Editing a minibinder against the sulfur transfer protein SufU

The starting design is a 91-residue minibinder that lays two helices against SufU, a sulfur transfer protein of Fe-S cluster assembly from Microbacteriaceae. All structures and binding outcomes here are computed, and none is measured in a laboratory.

Target sequence: MSHELDDLYQQLILEHSRRPMGKGELDAPEGSITASHHEYNPSCGDELTLSIAANPETGELTDLKWEGQGCSISMASASILSQLFKEEGGFTLEEAETRIAAFREMIQSRGTIEPDEDLLGDAVALRGVSQFVMRVKCAMLGWVALEADLRHVRAALVRE

Starting binder: PPSYEDLKNPEVAEELRRDPRAAYRYGRRVVREYARDDSPGALAELKRVISLFLRIRGRDDLADQVLAAGSTAAVLAAWLSFYLAIRRALQ

Predicted starting complex, target first:
């Protein structure tokens, strides 16, 4: 039973790596707060840059895009994050932070955390990666980049 | 967890019919909850819930495929076909 679900999850990961969601250029309406952060894994050479556009009055995210290269895990994880963003119709800052925390908890758990699928969507397919220490960093690249971007947006809101 | 009784609620069915994001989230929960279940009757319940869900989404073809399925793997293949169509719509 869990084997069939594992096979489905593997197919989801492959789909995300082959047909990535959110890969491209940011669409930032005039006046948006924008942020961009580059992440690089020196152990394997994986890298990506993830960019966001946020409403300058509320900080709500209106677009999330990325570019990068690397293993199927890092690319699929960024695509999964982008798909979750689209599923939710964007994120408030708190919604994004909550999901990053949930993903980090799952991916660092060595498979012991029951993930909240309402928070994580297709990212639950990456739960098995948590058992391979070398792959955890690959999976986190896009999420760490987003976390850095959110700090920038929060700082920009305070100045306004 | 998602259930056959939930899908009989007209408000739930209408939301799933008109909102592909809600439908995708709902179907993902069904697959996760029932495909992990090793108890007797788990496959039958998965088929029951997924087939009604697929009919609500206008996929009688995939619902019929699910009802004819003899394994969890075959049910998940029908789900994957539905998932790929929804994913394309999100792009």
């Amino acid at each position: 039973m869990s084997h069939e679900l594992d096979d489905l999850y593997q197919q989801l990961i492959l789909e995300h790596s082959r047909r990535p969601m959110g890969k491209g250029e940011l669409d930032a309406p005039e006046g948006s707060i924008t942020a961009s952060h580059h992440e690089y894994n020196p152990s394997c050479g994986d890298e990506l840059t993830l960019s966001i556009a946020a409403n300058p009055e509320t900080g709500e995210l209106t677009d999330l895009k990325w570019e990068g290269q690397g293993c199927s895990i890092s690319m699929a994880s960024a695509s999964i994050l982008s798909q979750l963003f689209k599923e939710e119709g964007g994120f408030t800052l708190e919604e994004a932070e909550t999901r990053i925390a949930a993903f980090r908890e799952m991916i660092q758990s060595r498979g012991t955390i029951e993930p909240d699928e309402d928070l994580l969507g297709d990212a639950v397919a990456l739960r098995g990666v948590s058992q391979f220490v070398m792959r955890v960093k690959c999976a986190m690249l896009g999420w760490v980049a987003l976390e850095a971007d959110l700090r920038h947006v929060r700082a920009a809101l305070v100045r306004e | 967890p998602p259930s056959y009784e939930d899908l009989k609620n007209p408000e739930v069915a209408e939301e799933l019919r008109r909102d592909p994001r809600a439908a995708y989230r709902y179907g993902r929960r069904v697959v996760r909850e029932y495909a992990r279940d090793d108890s007797p009757g788990a496959l039958a319940e998965l088929k029951r819930v997924i087939s009604l869900f697929l009919r609500i989404r206008g996929r009688d073809d995939l619902a019929d495929q699910v009802l004819a399925a003899g394994s969890t793997a075959a049910v998940l293949a029908a789900w994957l076909s539905f998932y790929l169509a929804i994913r394309r719509a999100l792009q």

The binder's helix 3 presents a row of arginines to an acidic surface formed by target Glu87, Glu114, Glu117, Asp118 and Asp122. Its helix 6 runs along target Leu8, Leu12, Glu15 and His16, reaching Met21 and Gln83. Each variant is made from, and compared with, the best design so far, called the reference.

1. Binder Arg28 forms salt bridges with target Glu87, Glu117 and Asp122, and binder Ala35 rests on target Leu5. Is binding gained or reduced with Arg28Glu + Ala35Val? Prediction: Greatly reduced. The variant cannot be placed reliably on the target, so its contacts are unknown. A carboxylate among acidic neighbours is probably repelled, although the valine may contribute.

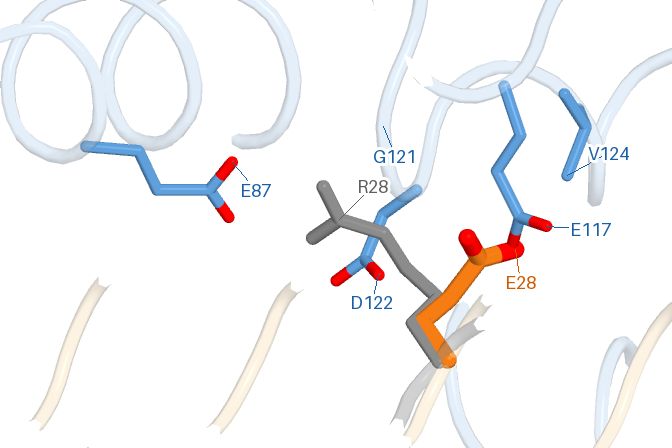
Arg28Glu, overlaid on the starting pose near target Glu87, Glu117 and Asp122, with the old side chain gray, the new one orange and target residues blue. Only one of the repeated predictions is pictured each time, with dashes for its possible hydrogen bonds; the discussion ignores those that don't recur across predictions.

2. Binder Arg32, on helix 3, pairs with target Glu114. Does Arg32Tyr make this a better binder? Prediction: Yes, it does. The tyrosine hydrogen-bonds to Glu114 and also lies against target Glu117 and Val124. The gain plausibly comes from a ring that covers more surface while retaining a polar link. This variant becomes the reference.

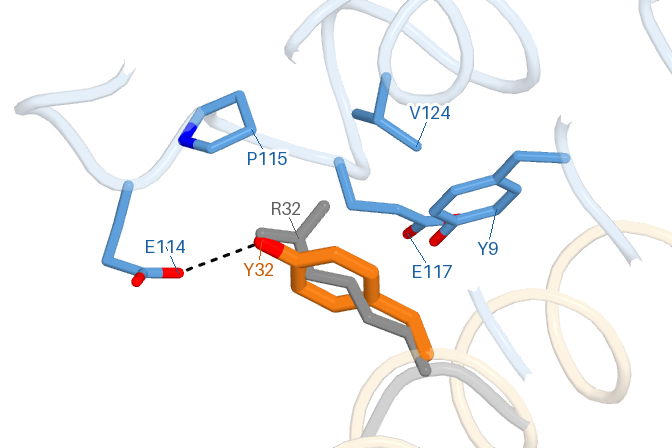
Arg32Tyr with target Glu114, Glu117 and Val124.

3. Binder Arg36 touches target Leu5 and pairs with Glu114. On helix 6, binder Arg87 pairs with target Glu15 and hydrogen-bonds to His16, Ser79, Gln83 and the Arg19 backbone. Would ordering Arg36Lys + Arg87Met give us a better binder than we have now? Prediction: No, a worse one. The lysine keeps the salt bridge, but the methionine merely leans on target His16 and Gln83. Loss of the polar network around binder Arg87 is the likelier cause.

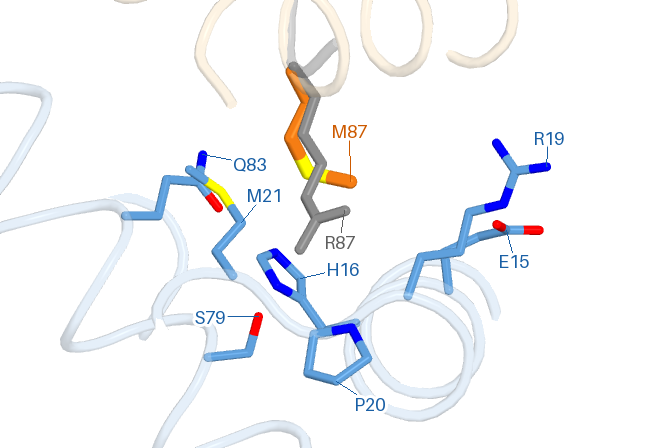
Arg87Met with target Glu15, His16, Ser79 and Gln83.

4. Binder Tyr34, on helix 3, has no lasting target contact, while Leu80, on helix 6, meets target Leu8 and Gln11. True or false: Tyr34Arg + Leu80Phe binds less tightly than the reference? Prediction: False; binding is roughly equal. The arginine stays unengaged and the phenylalanine additionally reaches target Leu12. Binder Arg87 loses some packing, which may offset this. Neither edit is kept.

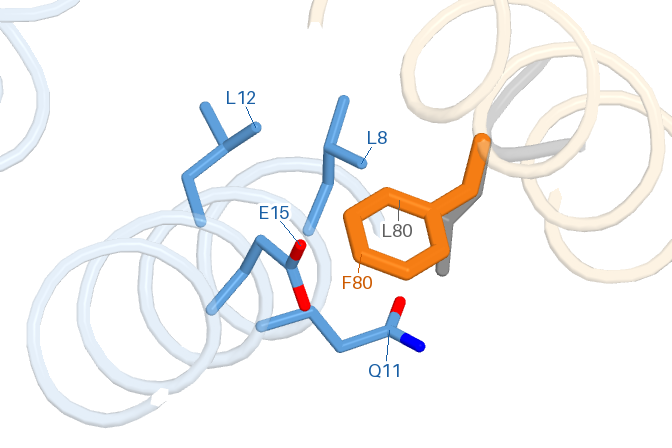
Leu80Phe with target Leu8, Gln11 and Leu12.

5. In the reference, binder Arg28 bridges to target Glu87 and Glu117 and lies against Gly121. Is binding gained or reduced with Arg28Phe? Prediction: Sharply reduced. The ring finds target Leu12, Gly121 and Val124, but the salt bridges vanish. This lone edit suggests that nonpolar contact cannot replace a positive charge in this acidic patch.

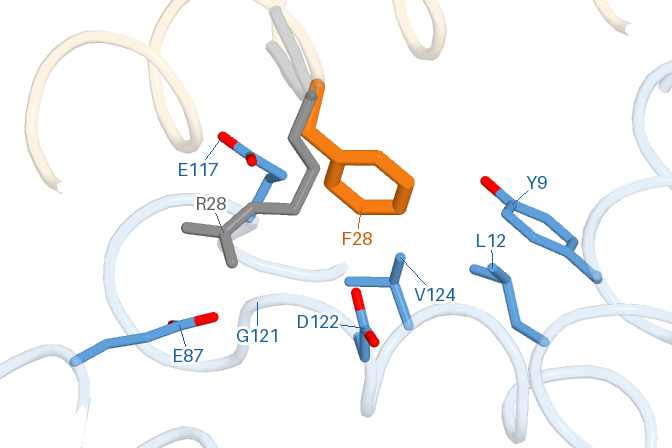
Arg28Phe with target Leu12, Glu87, Glu117, Gly121 and Val124.

6. Binder Val31, on helix 3, grazes target Leu5 and Leu8, and binder Asp38, in a loop, grazes target Ser2. Does Val31Ala + Asp38Phe improve the binder? Prediction: No, it makes a far worse one. The alanine only brushes Leu8, the phenylalanine settles on Ser2, and helix 6 loses contacts with target Glu4, Leu8 and His16. The local changes hardly explain so large a drop; a shift in how the helices sit is possible.

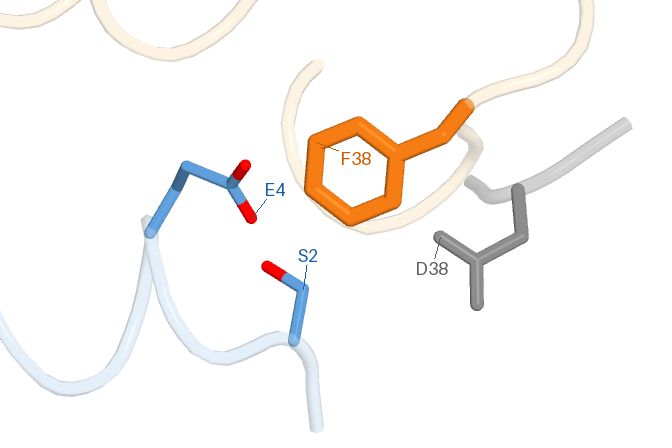
Asp38Phe with target Ser2 and Glu4.

7. Binder Arg25 hydrogen-bonds to the backbone of target Glu87, and binder Ala35 sits lightly by target Ser2 and Leu5. Would ordering Arg25Ile + Ala35Ser give us a better binder? Prediction: No, a much worse one. The isoleucine rests against Glu87 without the hydrogen bond, and the serine meets Leu5. Removing a positive charge near acids could be costly, as could placing a hydroxyl against leucine; the two effects are not separated.

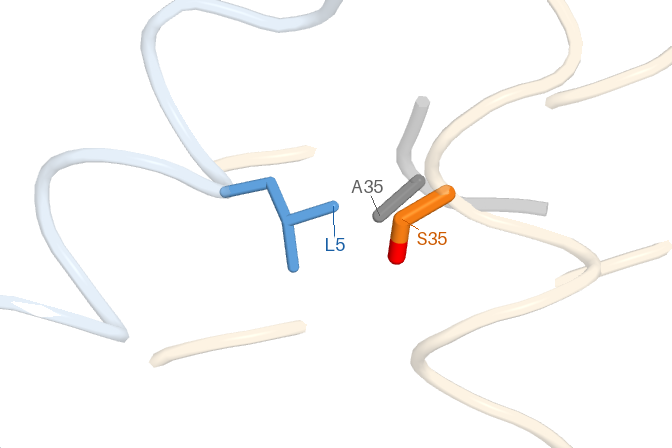
Ala35Ser with target Leu5.

8. Binder Tyr83 lies on target Leu12 and hydrogen-bonds to His16 and Asp122, a helical turn from the network of binder Arg87. True or false: Tyr83Lys + Arg87Tyr binds less tightly than the reference? Prediction: True, far less tightly. The lysine keeps Leu12 and pairs with Asp122, while the new tyrosine only contacts target Gln83. The added salt bridge apparently cannot repay the hydrogen bonds lost at both positions.

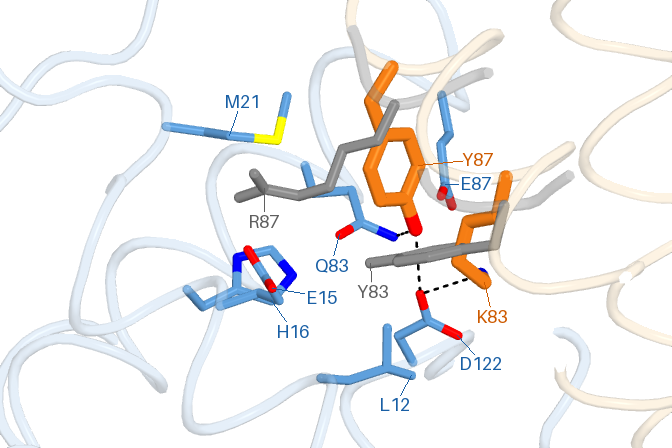
Tyr83Lys + Arg87Tyr with target Leu12, Glu15, His16, Gln83 and Asp122.

9. The binder's loop residue Asp38 makes only glancing contact with target Ser2. Is binding gained or reduced with Asp38Ser? Prediction: Neither; it is essentially unchanged. The serine is just as loosely engaged, which suggests that this position does not need its charge. The reference keeps Asp38.

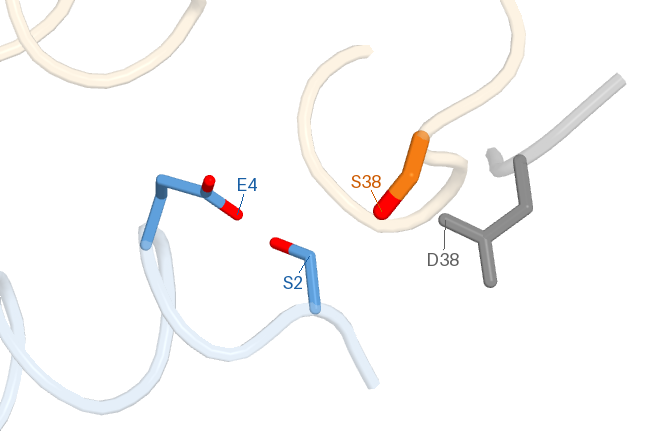
Asp38Ser with target Ser2 and Glu4.

10. Binder Arg36 touches target Leu5 and pairs with Glu114, and the binder's terminal Gln91 rests on target Met21. Does Arg36Ala + Gln91Ser make a better binder? Prediction: No, a worse one. Both shorter side chains only skim the target, the alanine at Met1 and Leu5, the serine at Met21 and Lys86. The missing salt bridge is a plausible cause, though lost packing may also matter.

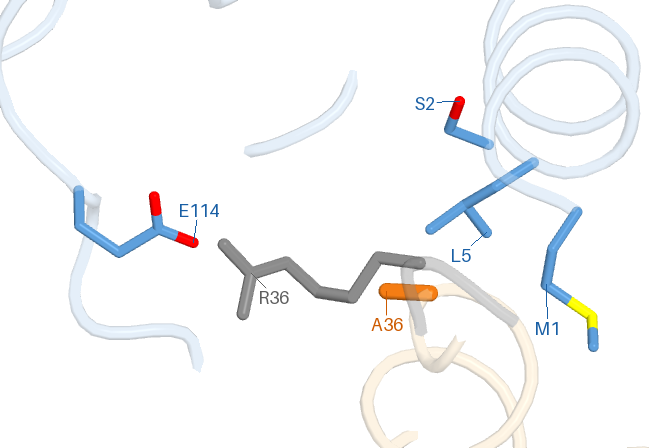
Arg36Ala with target Met1, Leu5 and Glu114.

11. Binder Arg25 hydrogen-bonds to the backbone of target Glu87, while binder Ile86, on helix 6, has no consistent target partner. Would ordering Arg25Lys + Ile86Phe give us a better binder? Prediction: Yes, a better one. The lysine forms a salt bridge with target Glu88, the phenylalanine reaches target Glu87, and binder Leu90 gains packing against target Lys86. The new charge pair, the larger side chain or both may be responsible. Both edits join Arg32Tyr in the reference.

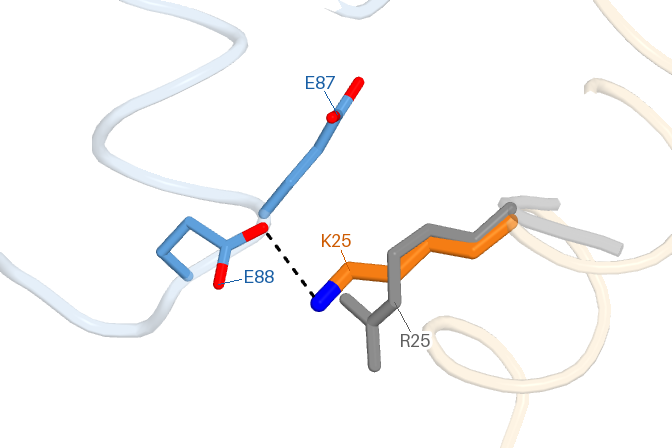
Arg25Lys with target Glu87 and Glu88.

12. Binder Arg29 now only brushes target Glu117 and Asp118, and binder Asp38 brushes target Met1. True or false: Arg29Lys + Asp38Ser binds less tightly than the reference? Prediction: False; the two are about equal. The lysine pairs with Asp118 and the serine has no lasting contact. A salt bridge at the rim may earn little because water competes for both charges. The reference stands.

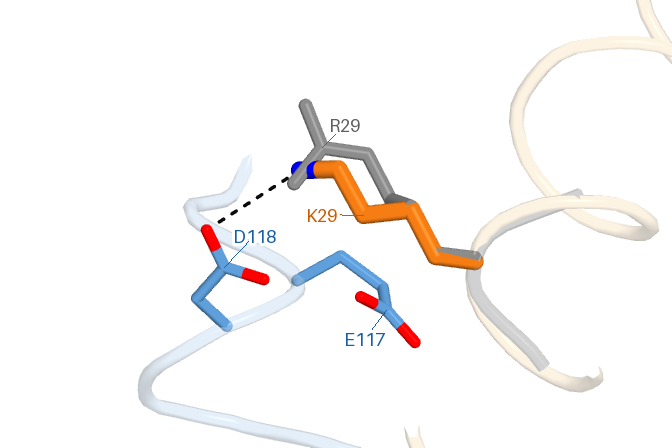
Arg29Lys with target Glu117 and Asp118.

13. Binder Arg36 contacts target Leu5 and Glu114 but also lies near the positive charge of target Arg127. Is binding gained or reduced with Arg36Lys? Prediction: Neither, so the reference stays. The lysine retains the Glu114 salt bridge without the Leu5 contact or the close approach to Arg127. Charge pairing seems to be what counts, which also points to Arg87Met as the costly edit in variant 3.

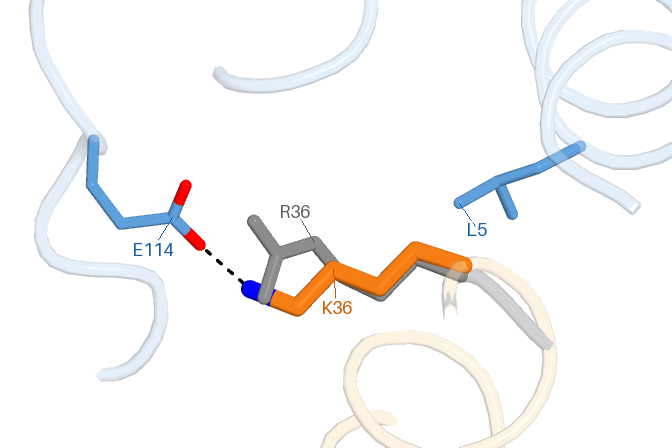
Arg36Lys with target Leu5 and Glu114.

14. Binder Leu80 lies against target Leu8, and binder Arg87 holds its network around target Glu15 and His16. Does Leu80Lys + Arg87Gly improve the binder? Prediction: No, it makes it worse. The lysine touches target Leu8 and Gln11 and pairs with Asp7, but the glycine engages nothing. The lost network probably outweighs the new bridge, and glycine may also loosen the helix.

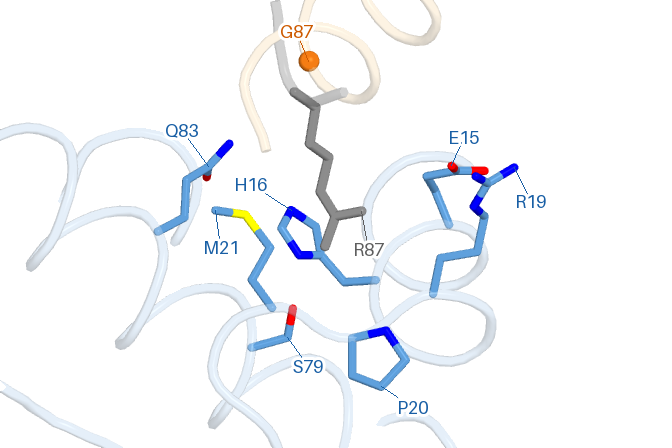
Arg87Gly with target Glu15, His16, Ser79 and Gln83.

15. Binder Arg29 sits at the fringe of target Glu117 and Asp118. Would ordering Arg29Lys alone give us a better binder? Prediction: No, an equivalent one. The lysine lies against Asp118 and forms a salt bridge with it. Arginine probably already supplies similar attraction from a distance, and the edit is not kept.

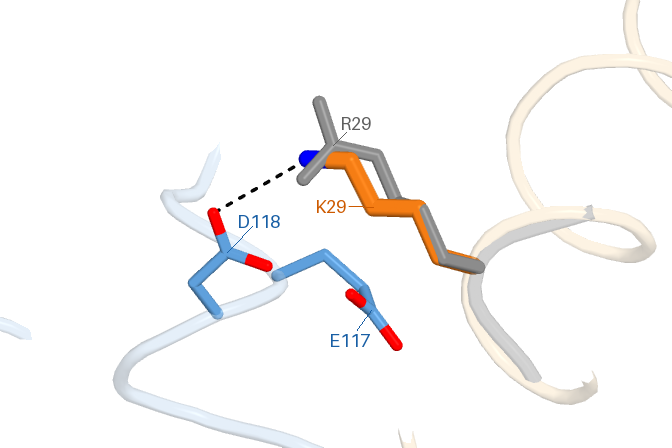
Arg29Lys beside target Glu117 and Asp118.

16. Binder Arg29 grazes target Asp118, while binder Arg36 meets target Leu5 and Glu114. True or false: Arg29Lys + Arg36Lys binds less tightly than the reference? Prediction: False; binding is much the same. The lysines pair with Asp118 and Glu114 respectively, as they do singly. Preserving the charges appears sufficient, and the reference is unchanged.

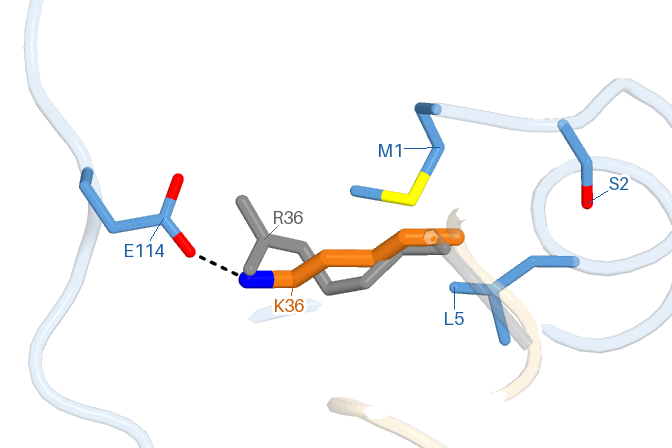
Arg36Lys beside target Leu5 and Glu114.

17. Binder Arg21, on helix 3, hydrogen-bonds to the backbone of target Lys86 and rests on Glu87. Is binding gained or reduced with Arg21Lys? Prediction: Neither; it is about the same. The lysine reproduces these contacts, presumably because it too offers a long chain ending in a hydrogen-bond donor. The reference keeps Arg21.

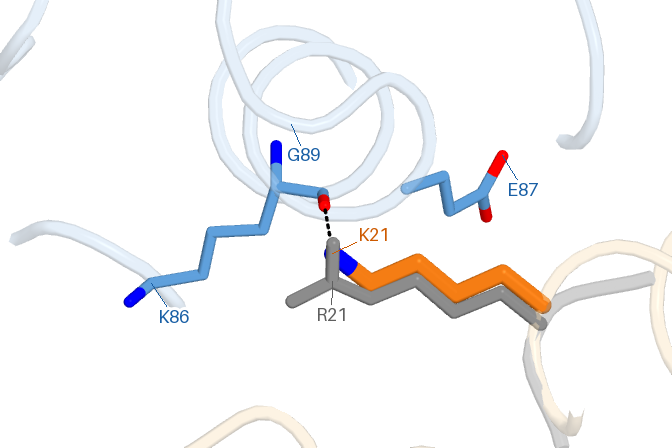
Arg21Lys with target Lys86, Glu87 and Gly89.

18. Binder Arg29 skims target Glu117 and Asp118, and binder Leu80 touches target Leu8. Does Arg29Lys + Leu80Phe make a better binder? Prediction: No, it is about the same. The lysine pairs with Asp118, and the ring covers target Leu8 and Gln11. Leucine seems to fill this site adequately already, and neither edit is kept.

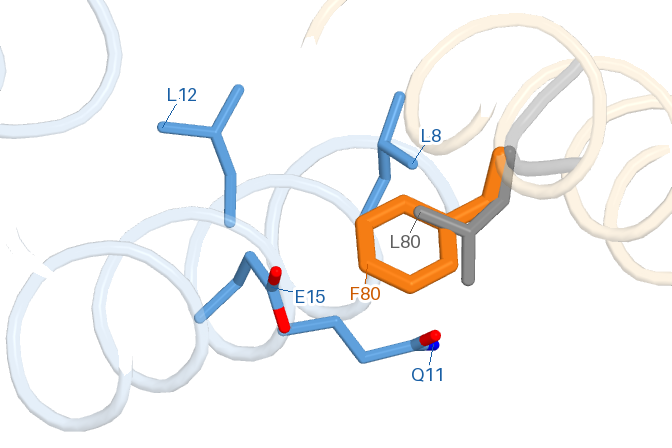
Leu80Phe beside target Leu8, Gln11 and Leu12.

The best design overall is variant 11, which carries Arg25Lys + Arg32Tyr + Ile86Phe. It is predicted to bind far better than the starting design, and its interface is modelled with confidence.

Final binder: PPSYEDLKNPEVAEELRRDPRAAYKYGRRVVYEYARDDSPGALAELKRVISLFLRIRGRDDLADQVLAAGSTAAVLAAWLSFYLAFRRALQ

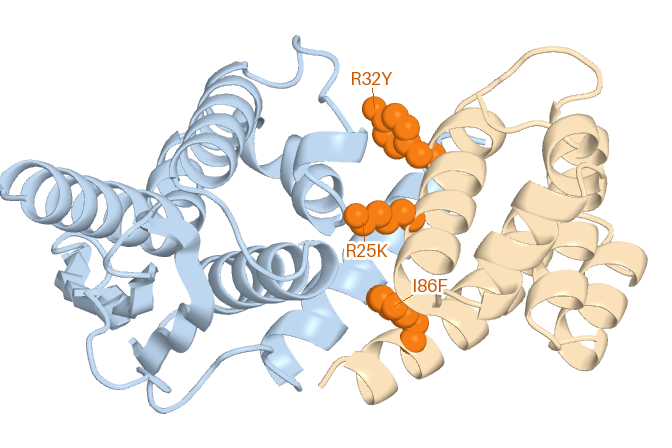
The final complex, with the target pale blue, the binder pale orange and the side chains of Arg25Lys, Arg32Tyr and Ile86Phe as orange spheres.

What, then, does SufU want from a binder? Along helix 3, the predictions favor positive side chains facing the target's acids: above all arginine at binder position 28, with either arginine or lysine at 21, 29 and 36. They favor tyrosine at 32, where packing accompanies a hydrogen bond, and lysine at 25 together with phenylalanine at 86 on the other helix.

Along helix 6, they favor keeping binder Tyr83 and Arg87, with their hydrogen bonds around target His16. Binder Leu76, Trp79 and Leu80 supply a nonpolar face for target Leu8, and phenylalanine appears equally acceptable at 80. The predictions disfavor an acidic or aromatic residue at 28 and every variant that replaces Arg87. They also disfavor Val31Ala + Asp38Phe, Arg25Ile + Ala35Ser and Arg36Ala + Gln91Ser, each judged only as a pair.